The target was an acyl carrier protein from Platyhelminthes: MPSRSILFTHRSCRQINTLSFPFVPVNSFRQFSHGPPLTKPMIEDRVLLVLRLYDKVDGEKLNLKSELKKEFGLDSLDMVEVVMAMEEEFIFEIPDSDAQRFNTPLDIVQYICDKHDIYD

The starting design was a 71-residue minibinder: MKEFLRAFIERYRDEMTEEMIELIEEVIESGSPEAAEELLKLMSKENRRRFFKSERAQRVLIRVLRRILNQ

A model of the two together, with the target as the first chain:
């Protein structure tokens, strides 16, 4: 059973797919074609949702301009954890050099929008 | 440096081995960026399971150490 490596990695996109699979013209693309596009308001909502999971973040006071360190007392470790949570939520990697600049949820939202080429 | 690493130990104590905790405490006591750099190098050479019970704990500590060293 040599297929265990495929189960343990994100890179399951080898050339070994079911070429005779009638999946291409209809089934898999239909779902993606009709799904809502990722928009800036959707990113804003998800960023705020992730932040509300943190005990230190007061969800009633939280908005896109809230200074996370100043207003909620998040320390440097909290900010590292927040960034990692955003990477998990949006499925991409944020370099430390970029993450060090985040201060507000809007900073995070703008960064994600830039990476996904979302411009409003 | 010391506050950052102490916060990490407090939050991740149950996700790492006693050996890892002792190594972090040595970095804290030394107060030396060189000790932090040596710890980061050691972690990159060794099997994760020697030091951590979770991949998340390792990823967090690597980022903490990099931020400390970035000055």
């Amino acid at each position: 059973m040599p297929s265990r490596s495929i189960l343990f990695t994100h890179r399951s996109c080898r050339q070994i797919n079911t070429l005779s699979f009638p999946f291409v013209p209809v089934n898999s693309f239909r779902q993606f074609s009709h799904g809502p596009p990722l928009t800036k308001p959707m990113i804003e909502d998800r960023v705020l949702l992730v932040l509300r999971l943190y005990d230190k973040v007061d969800g009633e006071k939280l908005n896109l301009k809230s200074e996370l360190k100043k207003e909620f007392g998040l320390d440097s470790l909290d900010m590292v954890e927040v960034v990692m949570a955003m990477e998990e939520e949006f499925i991409f990697e944020i370099p430390d050099s970029d993450a060090q600049r985040f201060n507000t949820p809007l900073d995070i939202v703008q960064y994600i929008c830039d990476k996904h080429d979302i411009y409003d | 440096m010391k506050e950052f690493l102490r916060a990490f130990i407090e939050r991740y104590r149950d996700e790492m081995t006693e050996e890892m905790i002792e190594l972090i405490e040595e970095v804290i006591e030394s107060g030396s960026p060189e000790a932090a750099e040596e710890l980061l190098k050691l972690m990159s050479k060794e099997n994760r399971r020697r030091f951590f019970k979770s991949e998340r704990a390792q990823r967090v500590l690597i980022r903490v150490l990099r931020r400390i060293l970035n000055q």

The site was a mostly helical patch of the target, where nonpolar Leu77, Val80 and Met84 lay among acidic Asp75, Asp78, Glu81, Glu87, Glu88 and Asp96. The binder faced it with helices 1 and 4. None of these binders was made or tested; all structures and binding effects are predictions.

Step 1 paired Arg11→Tyr in helix 1 with Asn70→Gly in helix 4. Arg11 had rested on target Leu77 and formed salt bridges with Asp78 and Glu81, while Asn70 had grazed target Gln100. The variant greatly underperformed the start in silico and was dropped. It could not be placed reliably, so lost charge pairing was only a possible cause.

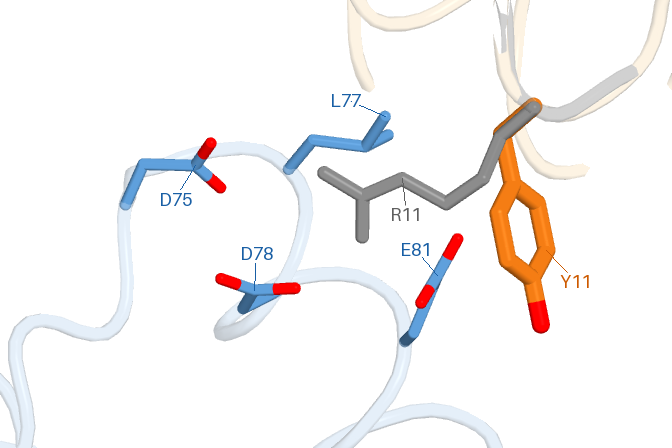
Binder Arg11→Tyr, overlaid on the earlier pose, is shown with the old side chain gray, the new one orange, and target Asp75, Leu77, Asp78 and Glu81 blue. Dashes in these pictures mark polar contacts in a single prediction; the discussion ignores those that don't recur across predictions.

Step 2 made Arg56→Tyr and Arg67→Leu in helix 4. Arg56 had paired with target Glu88, and Arg67 had lain against target Gln100. Predicted affinity increased, making this the running best. Tyr56 now met target Met84, and Leu67 met target Asp96 and Gln100. Added packing may have helped, but neither edit was isolated.

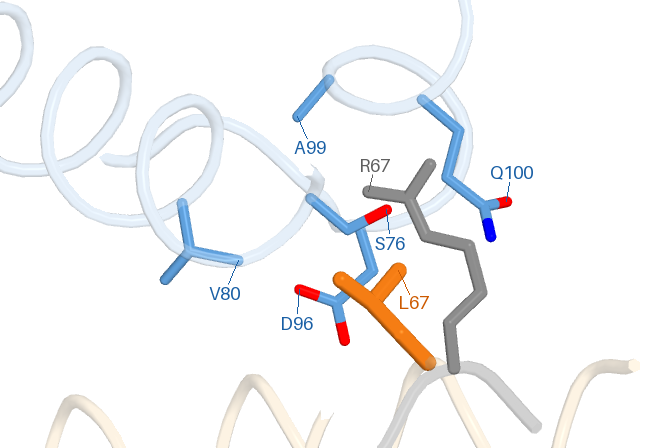
Binder Arg67→Leu is shown with target Val80, Asp96 and Gln100.

Step 3 combined Phe4→Ile, Arg48→Pro and Asn70→Ser. Only Phe4, in helix 1, had held steady contacts, with target Ser76, Leu77 and Val80. The modelled interaction got stronger, and all three edits were kept. Ile4 retained Ser76 and Leu77, and Pro48 sat in a loop off the interface. New hydrogen bonds, from Ser70 to target Gln100 and from binder Arg11 to target Tyr54, may have contributed.

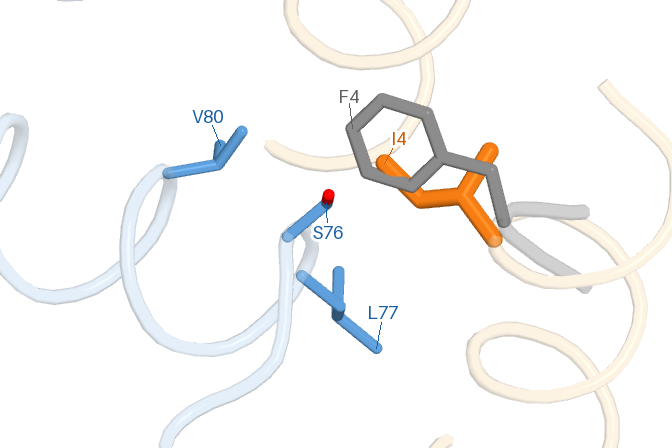
Binder Phe4→Ile is shown with target Ser76, Leu77 and Val80.

Step 4 tried Ile4→Leu, Glu15→Asp in a loop and Pro33→Glu in helix 3. Ile4 alone had touched the target, at Ser76 and Leu77. Predicted affinity was lower, so the running best stood. Leu4 kept the same partners and the others gained none, leaving the decline unexplained.

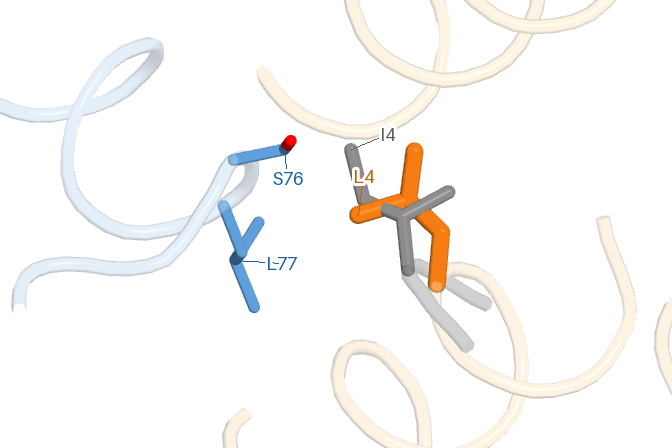
Binder Ile4→Leu is shown with target Ser76 and Leu77.

Step 5 introduced Glu37→Arg in helix 3 and Asp14→Arg, Arg49→Glu and Ser54→Thr in loops, all at positions without lasting target contacts. The variant outperformed the running best in silico and replaced it. The new residues also stayed off the interface, and binder Arg11 lost its bond to target Tyr54, so contacts did not explain the gain.

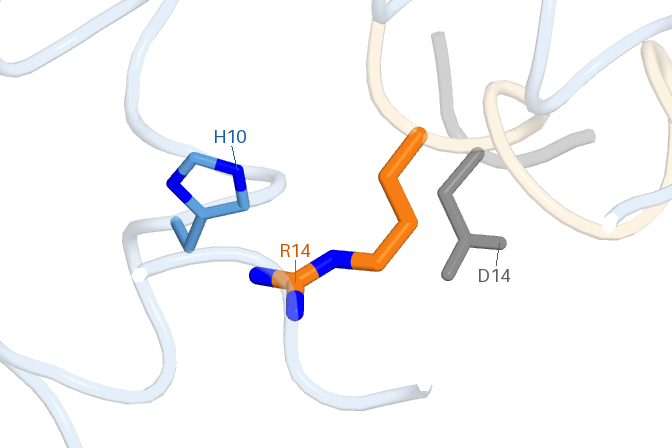
Binder Asp14→Arg is shown with target His10.

Step 6 made Tyr12→Phe and Leu67→Arg. Tyr12, in helix 1, had hydrogen-bonded to target Glu81, and Leu67 had leaned on target Gln100. Predicted affinity was essentially unchanged, and neither edit was kept. Lacking a hydroxyl, Phe12 only brushed the target. Arg67 reached target Val80 and Gln100, and binder Tyr56 bonded to Glu81, perhaps compensating.

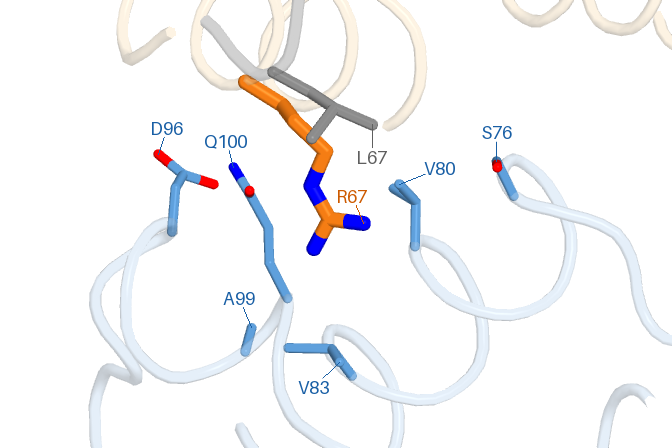
Binder Leu67→Arg is shown with target Val80, Asp96 and Gln100.

Step 7 coupled Tyr12→Phe with Arg63→His. Tyr12 had bonded to target Glu81; Arg63, in helix 4, had lain across target Val80 and Met84 while bridging Glu87 and Asp96. The edits were predicted to destabilize the complex and were discarded. His63 kept only Met84, and binder Arg66 lost its bridge to Asp96, though Tyr56 again bonded to Glu81. Since Phe12 had been tolerated in step 6, the shorter, mostly neutral histidine was the likelier cause.

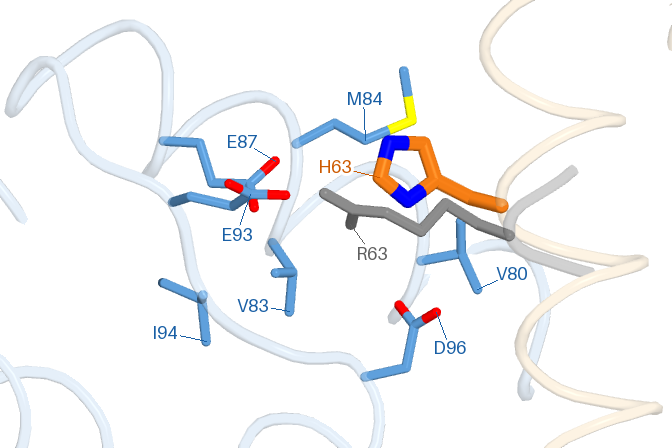
Binder Arg63→His is shown with target Val80, Met84, Glu87 and Asp96.

Step 8 brought together Ala7→Gln, Glu15→Asp and Arg63→Glu. Ala7 and Glu15 had skimmed target Leu77 and Gln15, respectively, while Arg63 had paired with target Glu87 and Asp96. Predicted affinity decreased sharply, and the set was dropped. Gln7 met target Asp75 and Leu77, but Glu63 faced two like charges and binder Arg66 again lost its bridge. Repulsion probably outweighed the added packing.

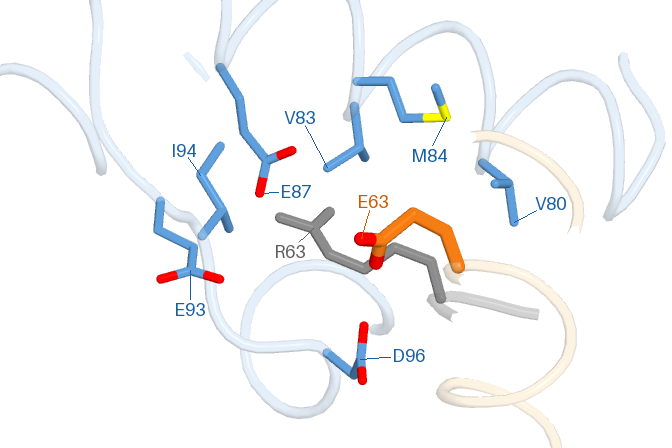
Binder Arg63→Glu is shown with target Met84, Glu87 and Asp96.

Step 9 tried Arg11→Glu and Arg59→Ile. Arg11 had covered target Leu77 and bridged Asp75, Asp78 and Glu81; Arg59, in helix 4, had touched target Met84 and bridged Glu88. The modelled interaction got much weaker, and the running best remained. In a shifted pose, Glu11 sat near Glu81 and Ile59 kept only Met84, suggesting a costly loss of charge complementarity.

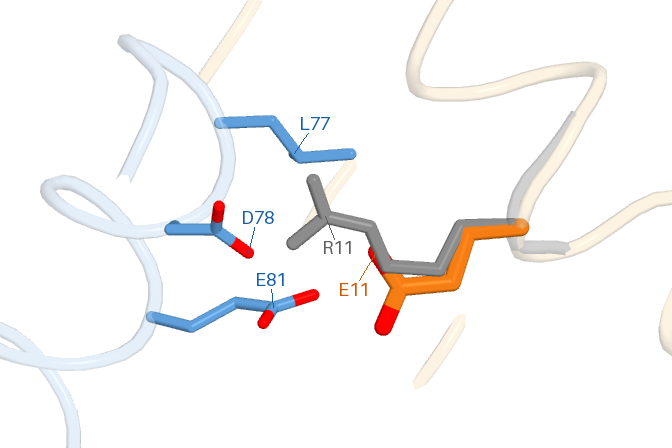
Binder Arg11→Glu is shown with target Leu77, Asp78 and Glu81, with the old binder overlaid on the new pose.

Step 10 joined Arg11→Tyr to Ser70→His. Arg11 had engaged the same acidic cluster, and Ser70 had bonded to target Gln100. Predicted affinity was far lower, and both edits were dropped. Tyr11 merely grazed target Ile6, Lys56 and Leu77, and His70 found no steady partner. The rings apparently could not replace the lost polar contacts.

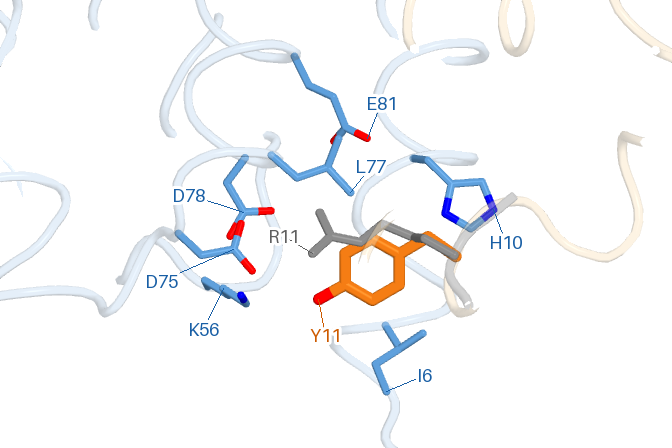
Binder Arg11→Tyr is shown with target Lys56, Asp75, Leu77, Asp78 and Glu81.

Step 11 made Arg11→Lys and Arg59→Trp, replacing the partners of the target's acidic cluster and Glu88. This variant underperformed in silico and was set aside. Lys11 touched target Leu77 and bonded to Tyr54 but bridged only Glu81, while Trp59 scarcely reached target Met84. Lysine's charge may have limited the loss, although its amine spans fewer partners than arginine's guanidinium.

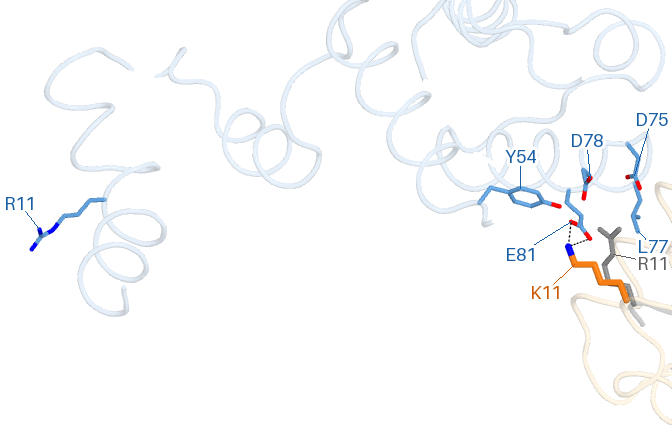
Binder Arg11→Lys is shown with target Tyr54, Leu77, Asp78 and Glu81.

Step 12 edited the same salt-bridging pair with Arg11→Thr and Arg59→Gly. The edits were predicted to destabilize the complex greatly and were not kept. Thr11 hardly reached target Leu77 and Glu81, and Gly59 hardly reached Met84. Both charge and reach were gone, and glycine may also have loosened helix 4.

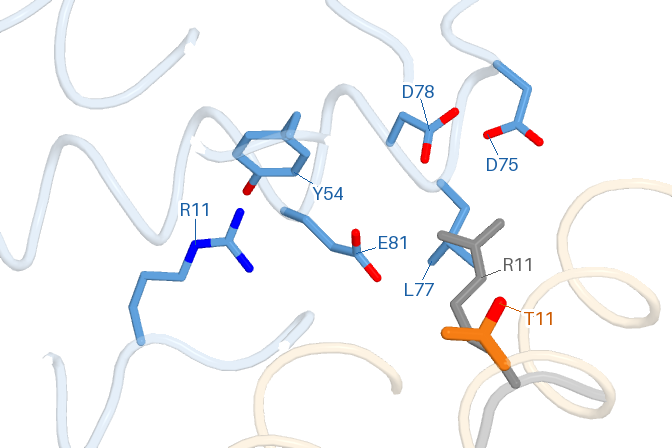
Binder Arg11→Thr is shown with target Asp75, Leu77, Asp78 and Glu81.

Step 13 combined Tyr56→Arg with Arg66→Glu in helix 4. Tyr56 had rested on target Met84, and Arg66 had packed and paired with target Asp96. Predicted affinity was higher, giving a new running best. The binder shifted, Arg56 regained target Glu88, and Tyr12 settled against target Glu81. These gains may have outweighed placing Glu66 near the like-charged Asp96.

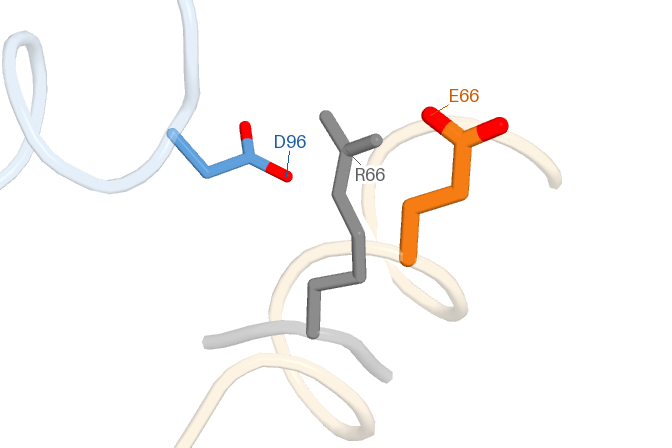
Binder Arg66→Glu is shown with target Asp96.

Step 14 made Arg63→Lys, Val64→Tyr and Leu67→Asn. Besides its packing and bridges, Arg63 had bonded to the backbone of target Ile94. Val64 had brushed target Leu77 and Val80, and Leu67 had met Asp96 and Gln100. The modelled interaction became far weaker, and the set was discarded. Lys63 kept the bridges but lost the backbone bond, Tyr64 met target Ser76, and Asn67 made only glancing contacts. The pose moved and helix 1 lost contacts, possibly because of tyrosine's bulk.

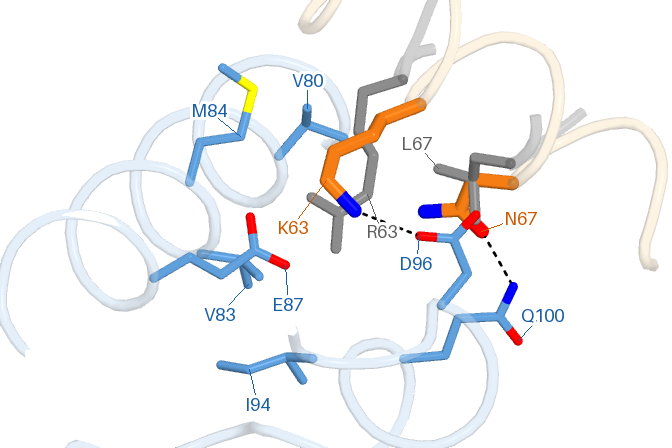
Binder Arg63→Lys and Leu67→Asn are shown with target Glu87, Ile94, Asp96 and Gln100.

Step 15 tried Glu55→Arg, Arg63→Ile and Leu67→Arg, all in helix 4. Glu55 had lacked a steady partner, while Arg63 and Leu67 had held the contacts just described. Predicted affinity decreased greatly, so the running best stood. Ile63 kept its packing but formed no bridges, and Ser70 lost target Gln100 as the binder moved. New bridges from Arg67 to target Asp96 and from Arg59 to target Glu87 apparently could not compensate.

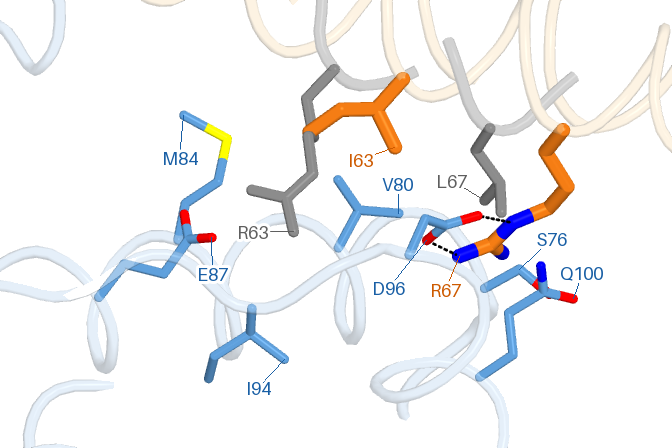
Binder Arg63→Ile and Leu67→Arg are shown with target Met84, Glu87, Asp96 and Gln100.

Step 16 combined Ile4→Leu, Ala7→Arg, Phe8→Ile and Gln71→Leu. Ile4 had lain against target Ser76 and Leu77, and Ala7 against Leu77; Phe8 had grazed Leu77, and the terminal Gln71 had grazed Gln100. The variant underperformed by a wide margin in silico and was dropped. Arg7 bridged target Asp75 but approached Lys56, and Ile8 met Leu77. A shifted pose cost Tyr12 its packing and Ser70 its hydrogen bond, perhaps reflecting crowding along helix 1.

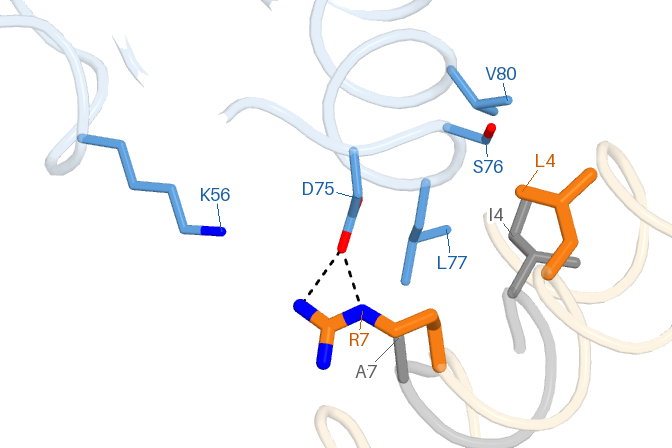
Binder Ile4→Leu and Ala7→Arg are shown with target Lys56, Asp75, Ser76 and Leu77.

Step 17 made Pro33→Arg, Glu55→Ala and Ser70→Asn. Only Ser70 had held a steady partner, target Gln100. Predicted affinity decreased, and the edits were not kept. The binder moved and Asn70 only skimmed target Asp96, making the lost hydrogen bond a plausible cause.

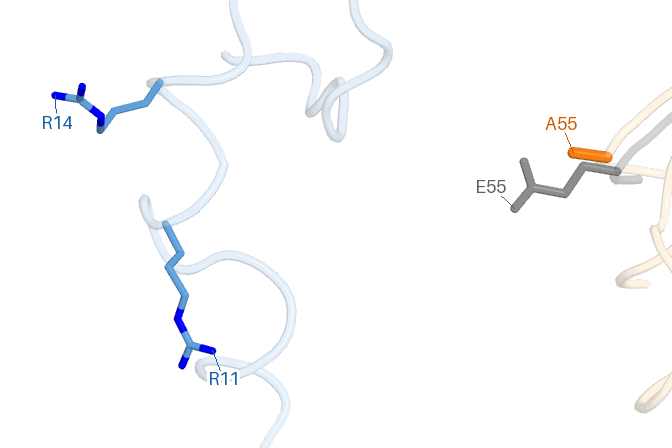
Binder Glu55→Ala is shown with target Arg11 and Arg14.

The overall best came from step 13 and far outperformed the start in silico. It carried Phe4→Ile, Asp14→Arg, Glu37→Arg, Arg48→Pro, Arg49→Glu, Ser54→Thr, Arg66→Glu, Arg67→Leu and Asn70→Ser, with position 56 restored to arginine.

Its sequence was: MKEILRAFIERYRREMTEEMIELIEEVIESGSPEAARELLKLMSKENPERFFKTERAQRVLIRVLELILSQ

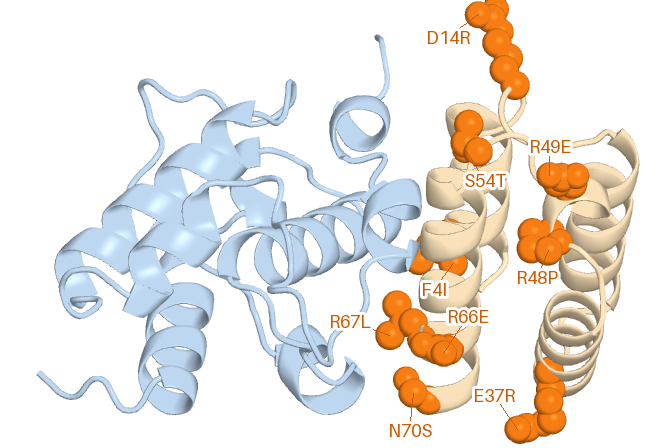
The final complex is shown with the target pale blue, the binder pale orange, and side chains that differ from the start as orange spheres.

For this target, the predictions favored arginine at binder positions 11 and 63, probably because its stem can cover nonpolar surface while its tip reaches several acids. Arg11 spanned target Leu77, Asp75, Asp78 and Glu81, and Arg63 spanned target Val80, Met84, Glu87 and Asp96. In the favored design, Arg56 and Arg59 paired with target Glu88; Ile4, Ala7, Val60 and Leu67 supplied modestly sized nonpolar packing; and the hydroxyl-bearing Tyr12 and Ser70 bonded to target Glu81 and Gln100, although Tyr12 seemed replaceable.

The predictions disfavored every variant that replaced Arg11 or Arg63, even with lysine, and argued against acids at those positions, losing Ser70, or adding bulk at 7 and 64. Because edits always came in groups, each single-position preference remained an inference.